Molecular recognition of a Burkholderiales DUF4123 protein by a minibinder

The target, a DUF4123 domain-containing protein from Burkholderiales or one domain of it: MTAQVEEYLNARQQQTAYPLRLYGLVDGLLYAEGVAGVSLSRSSCCIALFDGTADEALANAGPWLLDCSADRDGHMPALQRMGDSALGCIWIISSYAPEDLAAALRARLDVRMPNGTTALLRYYDARITDDITALLDPAQRAAFFAPVQDWLTQRDGELTRIYQTHGA

The starting binder, 79 residues long: MRRLGGAILGIEKVGDRYIIEEGYLFEDDEGRPRLRVIARSFDPATNEAVLLRDEVIPITREEYEEILSELAAMELLIR

Predicted starting complex, target first:
């Protein structure tokens, strides 16, 4: 049975001259709440984005990038359950290999607030992604989405497009 | 419930645990401004989290607009 997001990927691939890959992005803490009995483990297909950052001690409770093109059967069942729930999940379609996408997403975790402090941009929380990326001005928004072709959320089974590049 | 996209995240180390606090701005079904506060104690040695607080707090329209204005003025730091 082909998932709704896979049908979306197939249509986008037909419009795109280069290979596209499918990724899931989840908040590790929300994943633990939403998918009982399934845990995230580091691998080439399962990357904790806080690893190698100042927030590494919190990595298991932070954002995780899941390579669904390289390891579909290892990731899709749990991500579909998250997407059917109110917590939701994020789908990313990108031409980037997983390590390159992970580095690009890791580079986008920080914002400077008007008082000069640095805060985390919680783009990996499916419940608020659309709202917080909409706060970026057009140049920042373009820079934020530069590594991706499509950014989708899925909550309560509803797949919603947050960002899409024009095709090739 | 409609979320307006502001997550206020506080992280404080207390002993061997981290207190992780999230705040979410939204307007309720009657358009009244609200802040949902969720706090958890996270143990990085066991990956266990204990819910400490989950509550919805009424806030003034002024407080709500001030927080939104601060969020709208944020600057993405691509490194």
């Amino acid at each position: 049975m082909t998932a709704q997001v896979e049908e979306y990927l197939n249509a986008r691939q037909q419009q795109t001259a280069y290979p596209l890959r499918l990724y899931g992005l989840v908040d590790g803490l929300l994943y633990a709440e939403g998918v009982a009995g399934v845990s995230l483990s580091r691998s080439s297909c399962c990357i904790a984005l806080f690893d190698g950052t100042a927030d590494e001690a919190l990595a298991n409770a932070g954002p995780w990038l899941l390579d669904c093109s390289a390891d579909r059967d290892g990731h899709m069942p749990a991500l579909q359950r998250m997407g059917d729930s109110a917590l939701g999940c994020i789908w990313i379609i990108s031409s980037y290999a997983p390590e390159d996408l992970a580095a690009a997403l890791r580079a986008r975790l920080d914002v400077r607030m008007p008082n000069g402090t640095t805060a985390l941009l919680r783009y990996y929380d499916a419940r608020i992604t659309d709202d917080i990326t909409a706060l970026l001005d057009p140049a920042q928004r373009a820079a934020f989405f530069a590594p991706v072709q499509d950014w989708l959320t899925q909550r309560d089974g509803e797949l919603t497009r947050i960002y899409q590049t024009h095709g090739a | 419930m409609r979320r307006l996209g502001g997550a206020i995240l506080g992280i404080e180390k207390v002993g061997d645990r981290y207190i992780i606090e999230e705040g979410y701005l939204f307007e309720d079904d009657e358009g009244r401004p609200r802040l949902r506060v969720i706090a958890r104690s996270f143990d990085p040695a066991t990956n266990e989290a204990v819910l400490l607080r989950d509550e919805v707090i009424p806030i003034t329209r002024e407080e709500y607009e001030e927080i939104l204005s601060e969020l709208a003025a944020m600057e993405l730091l691509i490194r």

The site on the target included a hydrophobic patch at A57, L58 and A61, a charged region around D27, R122 and R127, and a strand running through D110, V111 and R112. The binder's central strands faced the patch and the charged region. Its tail, residues 74 to 79, lay along the target strand and reached L121, L135, L136 and F144. Every structure and binding outcome here came from computation, not experiment.

Trial 1. When introduced into the starting binder, A49P/M74Q/L77K greatly impaired predicted binding. No reliable pose emerged. M74 had nestled among target V111, L121, L135 and L136, and L77 against target D110, V111 and R112. Polar replacements may have spoiled this packing, while proline could have disrupted the binder's strand at 49. The starting design remained the current lead.

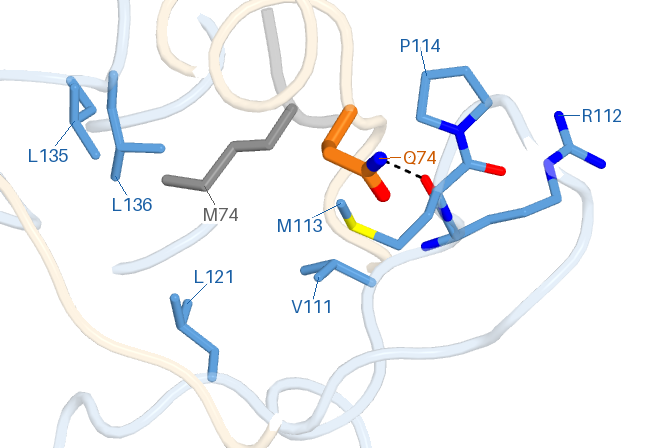
M74Q near target V111, L121, L135 and L136, with the old side chain gray, the new one orange and target residues blue. Each close-up shows one of several predicted models, with close polar atoms joined by dashes; a bond that most other predictions lack is treated as absent in the text.

Trial 2. When A7G/E22N/F42M was introduced, the modelled complex was far weaker. A7 had rested against target R122, E22 had formed a salt bridge with that arginine, and F42 had covered target L58 and A61. The variant could not be placed with confidence, leaving the cause unresolved, and it was dropped.

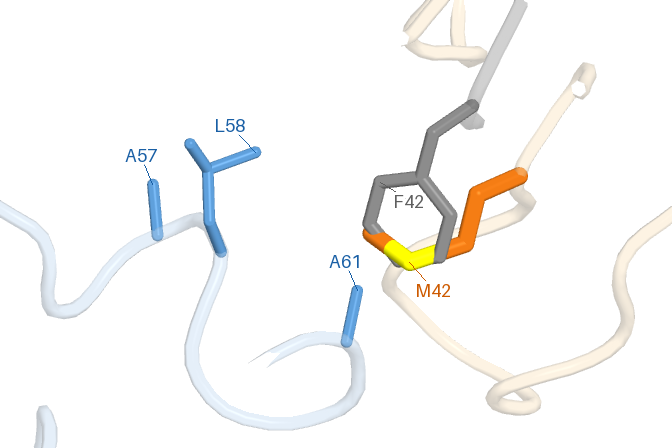
F42M beside target A57, L58 and A61.

Trial 3. Adding Y24N/F42D was expected to make binding much weaker. Y24 had hydrogen-bonded to target D125 and R127 and leaned on I128, whereas N24 only grazed R127. D42 merely skimmed the patch that F42 had covered. Small polar groups probably could not replace the surface of the aromatic rings, and neither was kept.

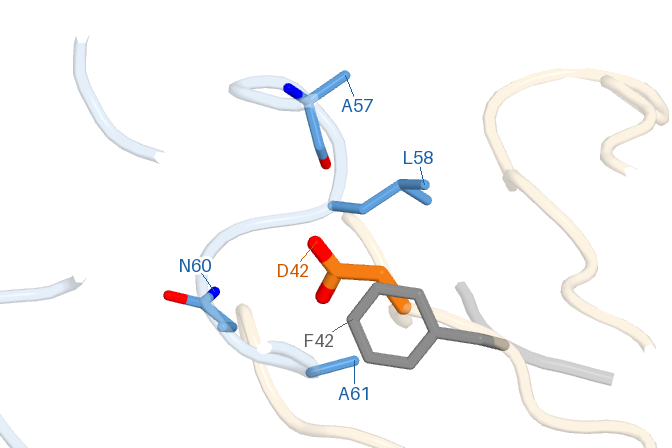
F42D beside target A57, L58, N60 and A61.

Trial 4. The R3E/L4R/L76I variant's predicted affinity sank below that of the current lead. I76 preserved the contacts of L76 with target R108, Q140 and F144 and also reached V111, L121 and L136. E3 settled against target I128, while R4 stayed peripheral. However, R40 lost its salt bridge to target E33, and R79 its backbone hydrogen bond to target A107, which may have outweighed the extra packing.

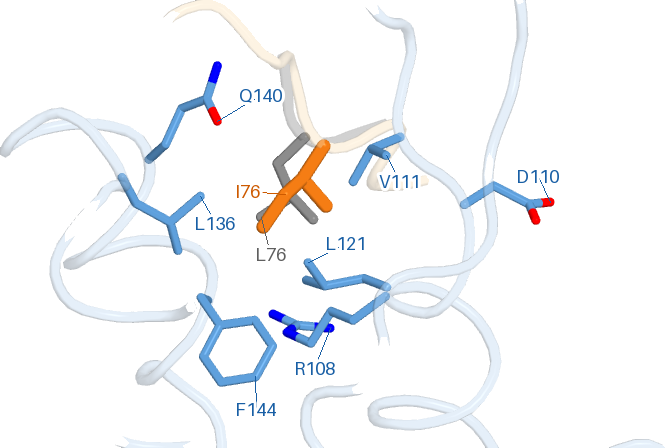
L76I among target R108, V111, L121, L136, Q140 and F144.

Trial 5. For L4M/G5V, the computed direction of binding was upward. Both positions, in the binder's first strand, had scarcely met the target. Now M4 lay against target I128 and hydrogen-bonded through its backbone to D131, while V5 packed against target D131, I132 and L135. Together they appeared to extend the interface over a largely nonpolar surface. This variant became the current lead.

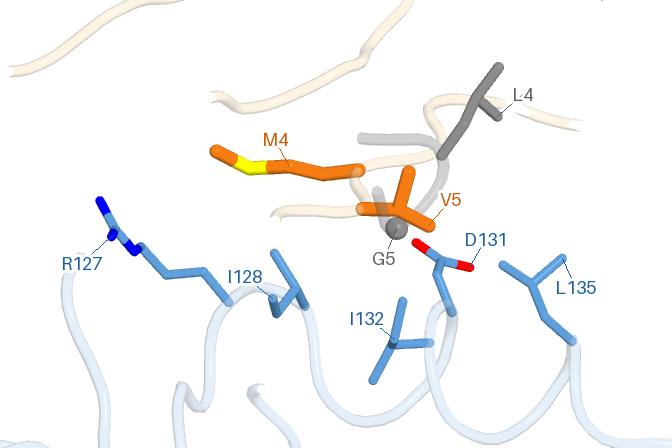
G5V and L4M near target I128, D131, I132 and L135.

Trial 6. Variant I8L/A73V/E75T gave a predicted loss of affinity. V73 still met target P114, and T75 kept the backbone hydrogen bond to target R112. L8, however, lacked the contact of I8 with target L120, and R3 and V5 slipped off target D131. A loosened N-terminal segment was a plausible cause, and the lead stood.

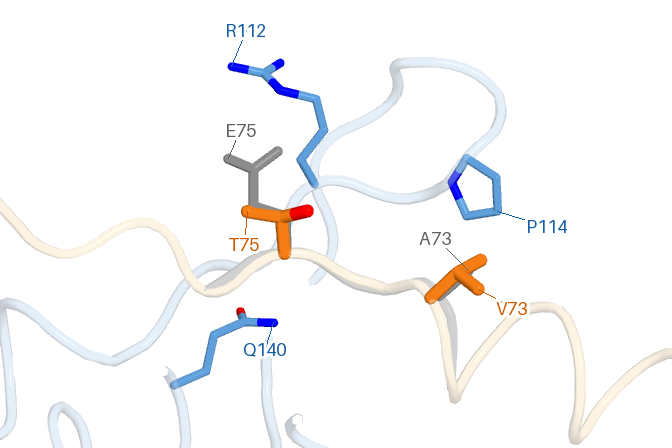
E75T and A73V near target R112, P114 and Q140.

Trial 7. Introducing F42P/E75Q impaired modelled binding. Q75 maintained the backbone bond to target R112, but P42 only brushed target L29, where F42 had spanned L29, L58 and A61. Proline offers less surface than phenylalanine and fits poorly within a strand, making it the likelier culprit. The pair was discarded.

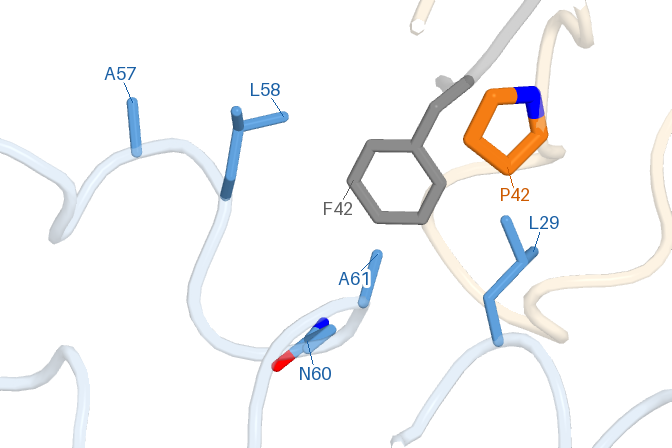
F42P beside target L29, L58 and A61.

Trial 8. With E22K/S69A, the predicted complex was tighter. E22 had paired with target R122 but sat close to the like charge of target D27. K22 reversed the arrangement, forming a salt bridge with D27 and packing against R122 despite their shared charge. Neighboring G23 gained a backbone hydrogen bond to R122. Position 69 made no lasting contact in either form, so the lysine probably mattered more, though it was not tested alone. Both mutations entered the current lead.

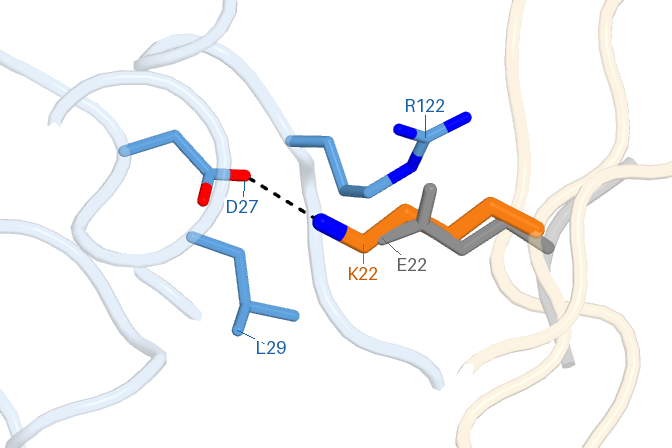
E22K near target D27, L29 and R122.

Trial 9. Adding R3K/I8G/D29E was expected to tighten binding. K3 exchanged the salt bridge of R3 with target D131 for a backbone hydrogen bond to target L120. G8 gave up the packing of I8 on target R122, and binder position 29 stayed clear of the interface. R79 paired with target D110. Glycine may have let the N-terminal segment rearrange, but the contacts offered no clear explanation. All three mutations were carried forward.

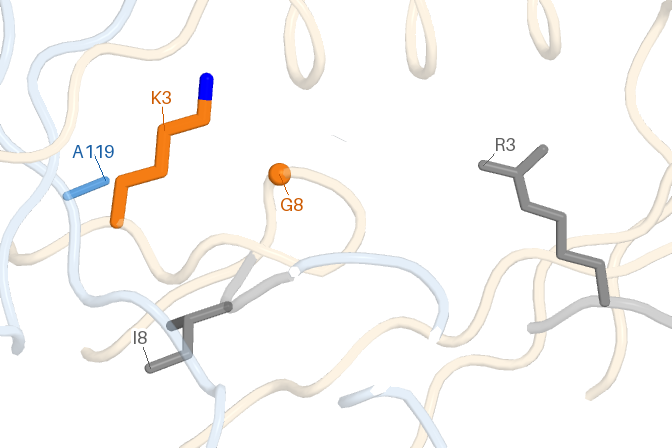
R3K and I8G near target A119, with the old binder laid onto the new pose.

Trial 10. The computed affinity of K22Q/P44H/L77N fell below the current lead's. Q22 still lay against target R122 but lost the salt bridge to D27. N77 kept its backbone bond to target D110 without the leucine's packing along that strand, and R79 lost its bonds to target A107 and D110. New contact between H44 and target A57 apparently did not compensate.

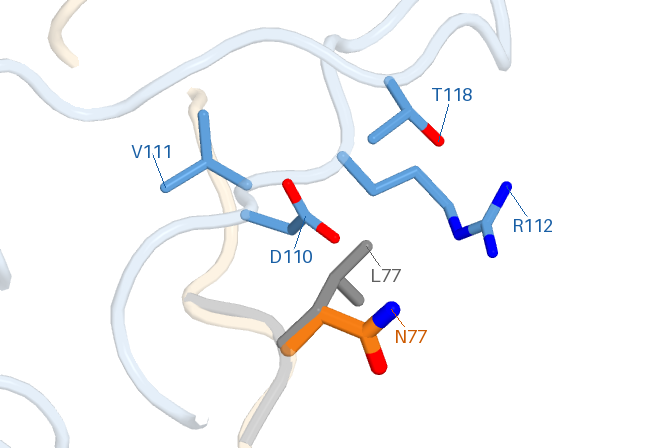
L77N beside target D110, V111, R112 and T118.

Trial 11. L77K/I78D moved predicted binding downward. K77 still touched target D110 and V111 but lost the backbone bond to D110. D78 made no stable contact where I78 had packed against target R108 and A143, and L76 lost its hold on target R108 and Q140. Charged side chains seemed to loosen this hydrophobic stretch of the tail, so the lead was unchanged.

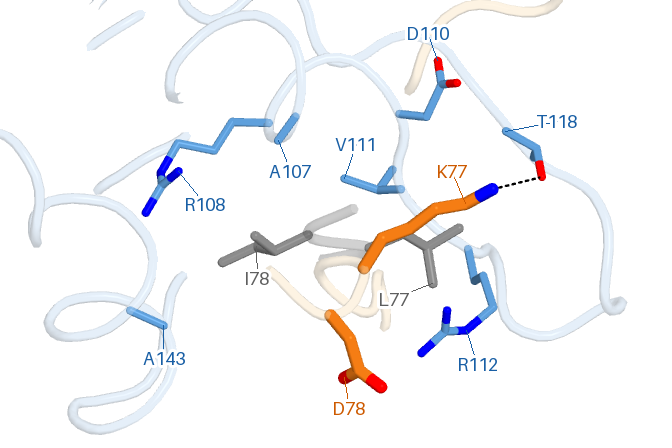
L77K and I78D near target R108, D110, V111, R112 and A143.

Trial 12. Variant Y18A/F42M/A49Y showed a modelled loss of affinity. Y18 had covered target A57 and L58, whereas A18 hardly reached L58. M42 retained only L58 from the phenylalanine's contacts. Y49 took up target L29 and A61, but this apparently did not offset the thinner coverage at 18 and 42, and the variant was set aside.

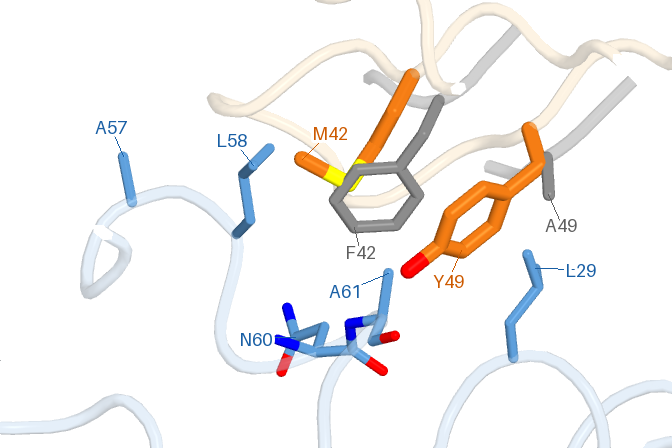
F42M and A49Y near target L29, L58 and A61.

Trial 13. When introduced into the current lead, F42L/M74D severely impaired predicted binding. No dependable pose was found. Aspartate would have put a charge where M74 met target V111, L121 and L136, a costly environment for a carboxylate. The simultaneous loss of the F42 ring prevented assigning the result to either mutation.

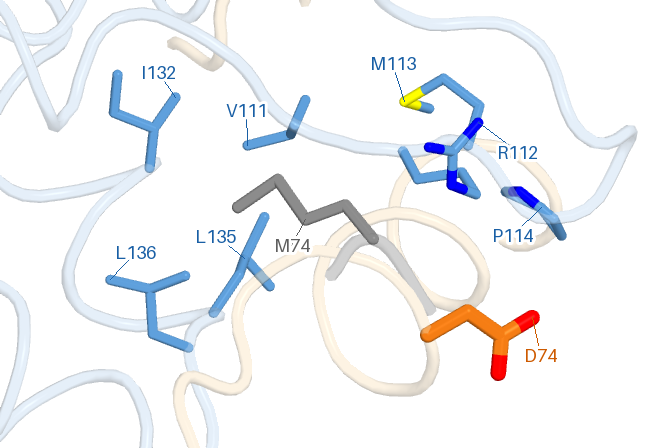
M74D near target V111, I132, L135 and L136, with the variant laid onto the earlier design's pose.

Trial 14. With I20R/P44N, the computed complex was far weaker. I20 had packed against target L29, while P44 had only grazed target A57. The variant had no trustworthy pose, but a long cationic side chain at a nonpolar contact, near both K22 and target R122, was a plausible liability. The lead stayed in place.

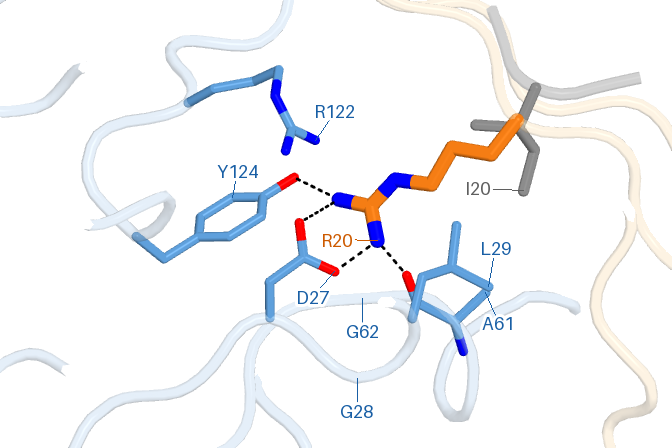
I20R near target D27, L29, A61 and R122.

Trial 15. Adding R40Q/F42N/I78Y was predicted to weaken binding greatly. Y78 preserved packing on target R108 and A143 and added hydrogen bonds to the target backbone at A107 and F144. However, Q40 lost the salt bridge to target E33, N42 scarcely met target L58 and A61, and K22 parted from target D27. Losses across the binder's strands probably overwhelmed any benefit in the tail.

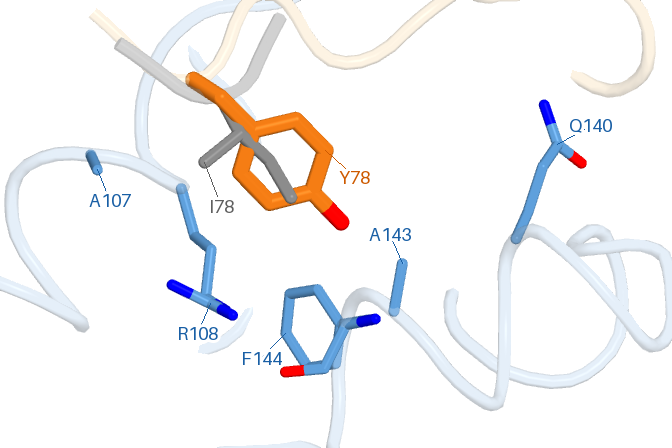
I78Y near target A107, R108, A143 and F144.

Trial 16. The V5E/A72W/E75I variant's predicted affinity sank far below the current lead's. In that lead, V5 lay along target A119, L120 and L121; E5 made no lasting contact. The pose shifted, with I75 leaving target R112 for L121, I132 and L135, and M74 losing target L121 and L136. W72 remained marginal. The new hydrophobic contacts seemed to come at the expense of the tail's original alignment, and the variant was dropped.

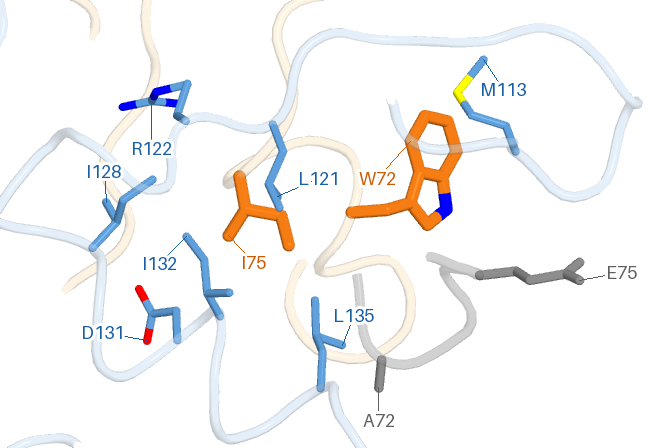
E75I and A72W near target L121, I132 and L135, with the old binder laid onto the new pose.

Trial 17. For R2K/Y18M/I38E, the computed direction of binding was upward. E38 formed a salt bridge with target R127, which I38 had hardly touched. M18 kept contact with target L58, and V5 returned to target D131 and I132. K2 gave up the salt bridges of R2 with target D55 and D110. The new pairing with R127 was a plausible source of the gain, although no variant isolated it. All three mutations were retained.

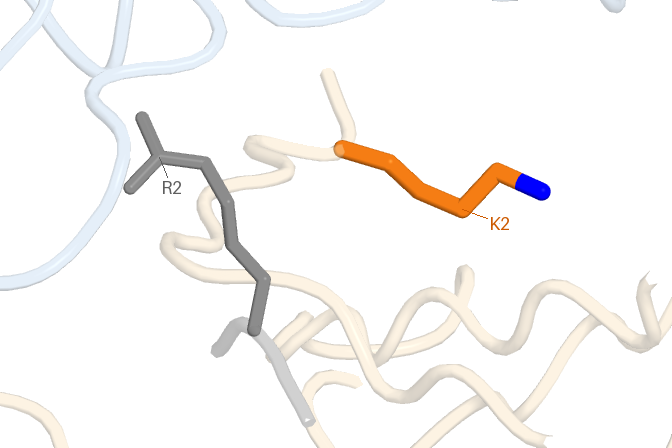
R2K, with the old binder laid onto the new pose and no target residue close enough to be drawn.

The best design came from trial 17 and combined R2K/R3K/L4M/G5V/I8G/Y18M/E22K/D29E/I38E/S69A. Its modelled interface was confident, and its predicted binding far exceeded that of the start.

Its sequence: MKKMVGAGLGIEKVGDRMIIEKGYLFEDEEGRPRLRVEARSFDPATNEAVLLRDEVIPITREEYEEILAELAAMELLIR

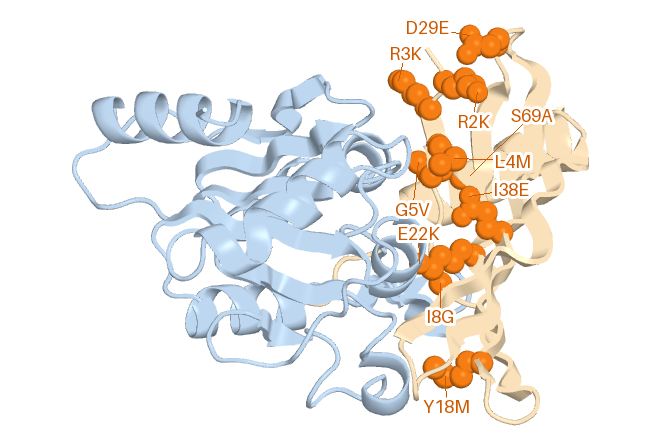
The final complex, with the target pale blue, the binder pale orange and side chains that differ from the start as orange spheres.

The predictions favored hydrophobic packing at both ends of the binder. In the tail, M74 met target V111, L121, I132 and L136, while L76, L77 and I78 covered the surface from target R108 and V111 to A143 and F144. Backbone hydrogen bonds from positions 75 and 77 aligned the tail with the target strand. Near the N-terminus, M4 and V5 covered target I128, I132 and L135.

On the binder's central strands, the predictions favored nonpolar I20, F42 and a sizeable residue at 18 against the target's L29, L58 and A61 patch. Every variant that replaced F42 fared worse, though always alongside other mutations. The charged region was best matched by K22 opposite target D27, E38 opposite R127 and R40 opposite E33, with Y24 hydrogen-bonding to D125 and R127.

The computed outcomes argued against charged or small polar side chains at binder positions 5, 20, 42, 74, 77 and 78, and against buying new local contacts at the cost of established salt bridges or the tail's alignment. Because mutations were always tested in groups, each of these preferences remained an inference.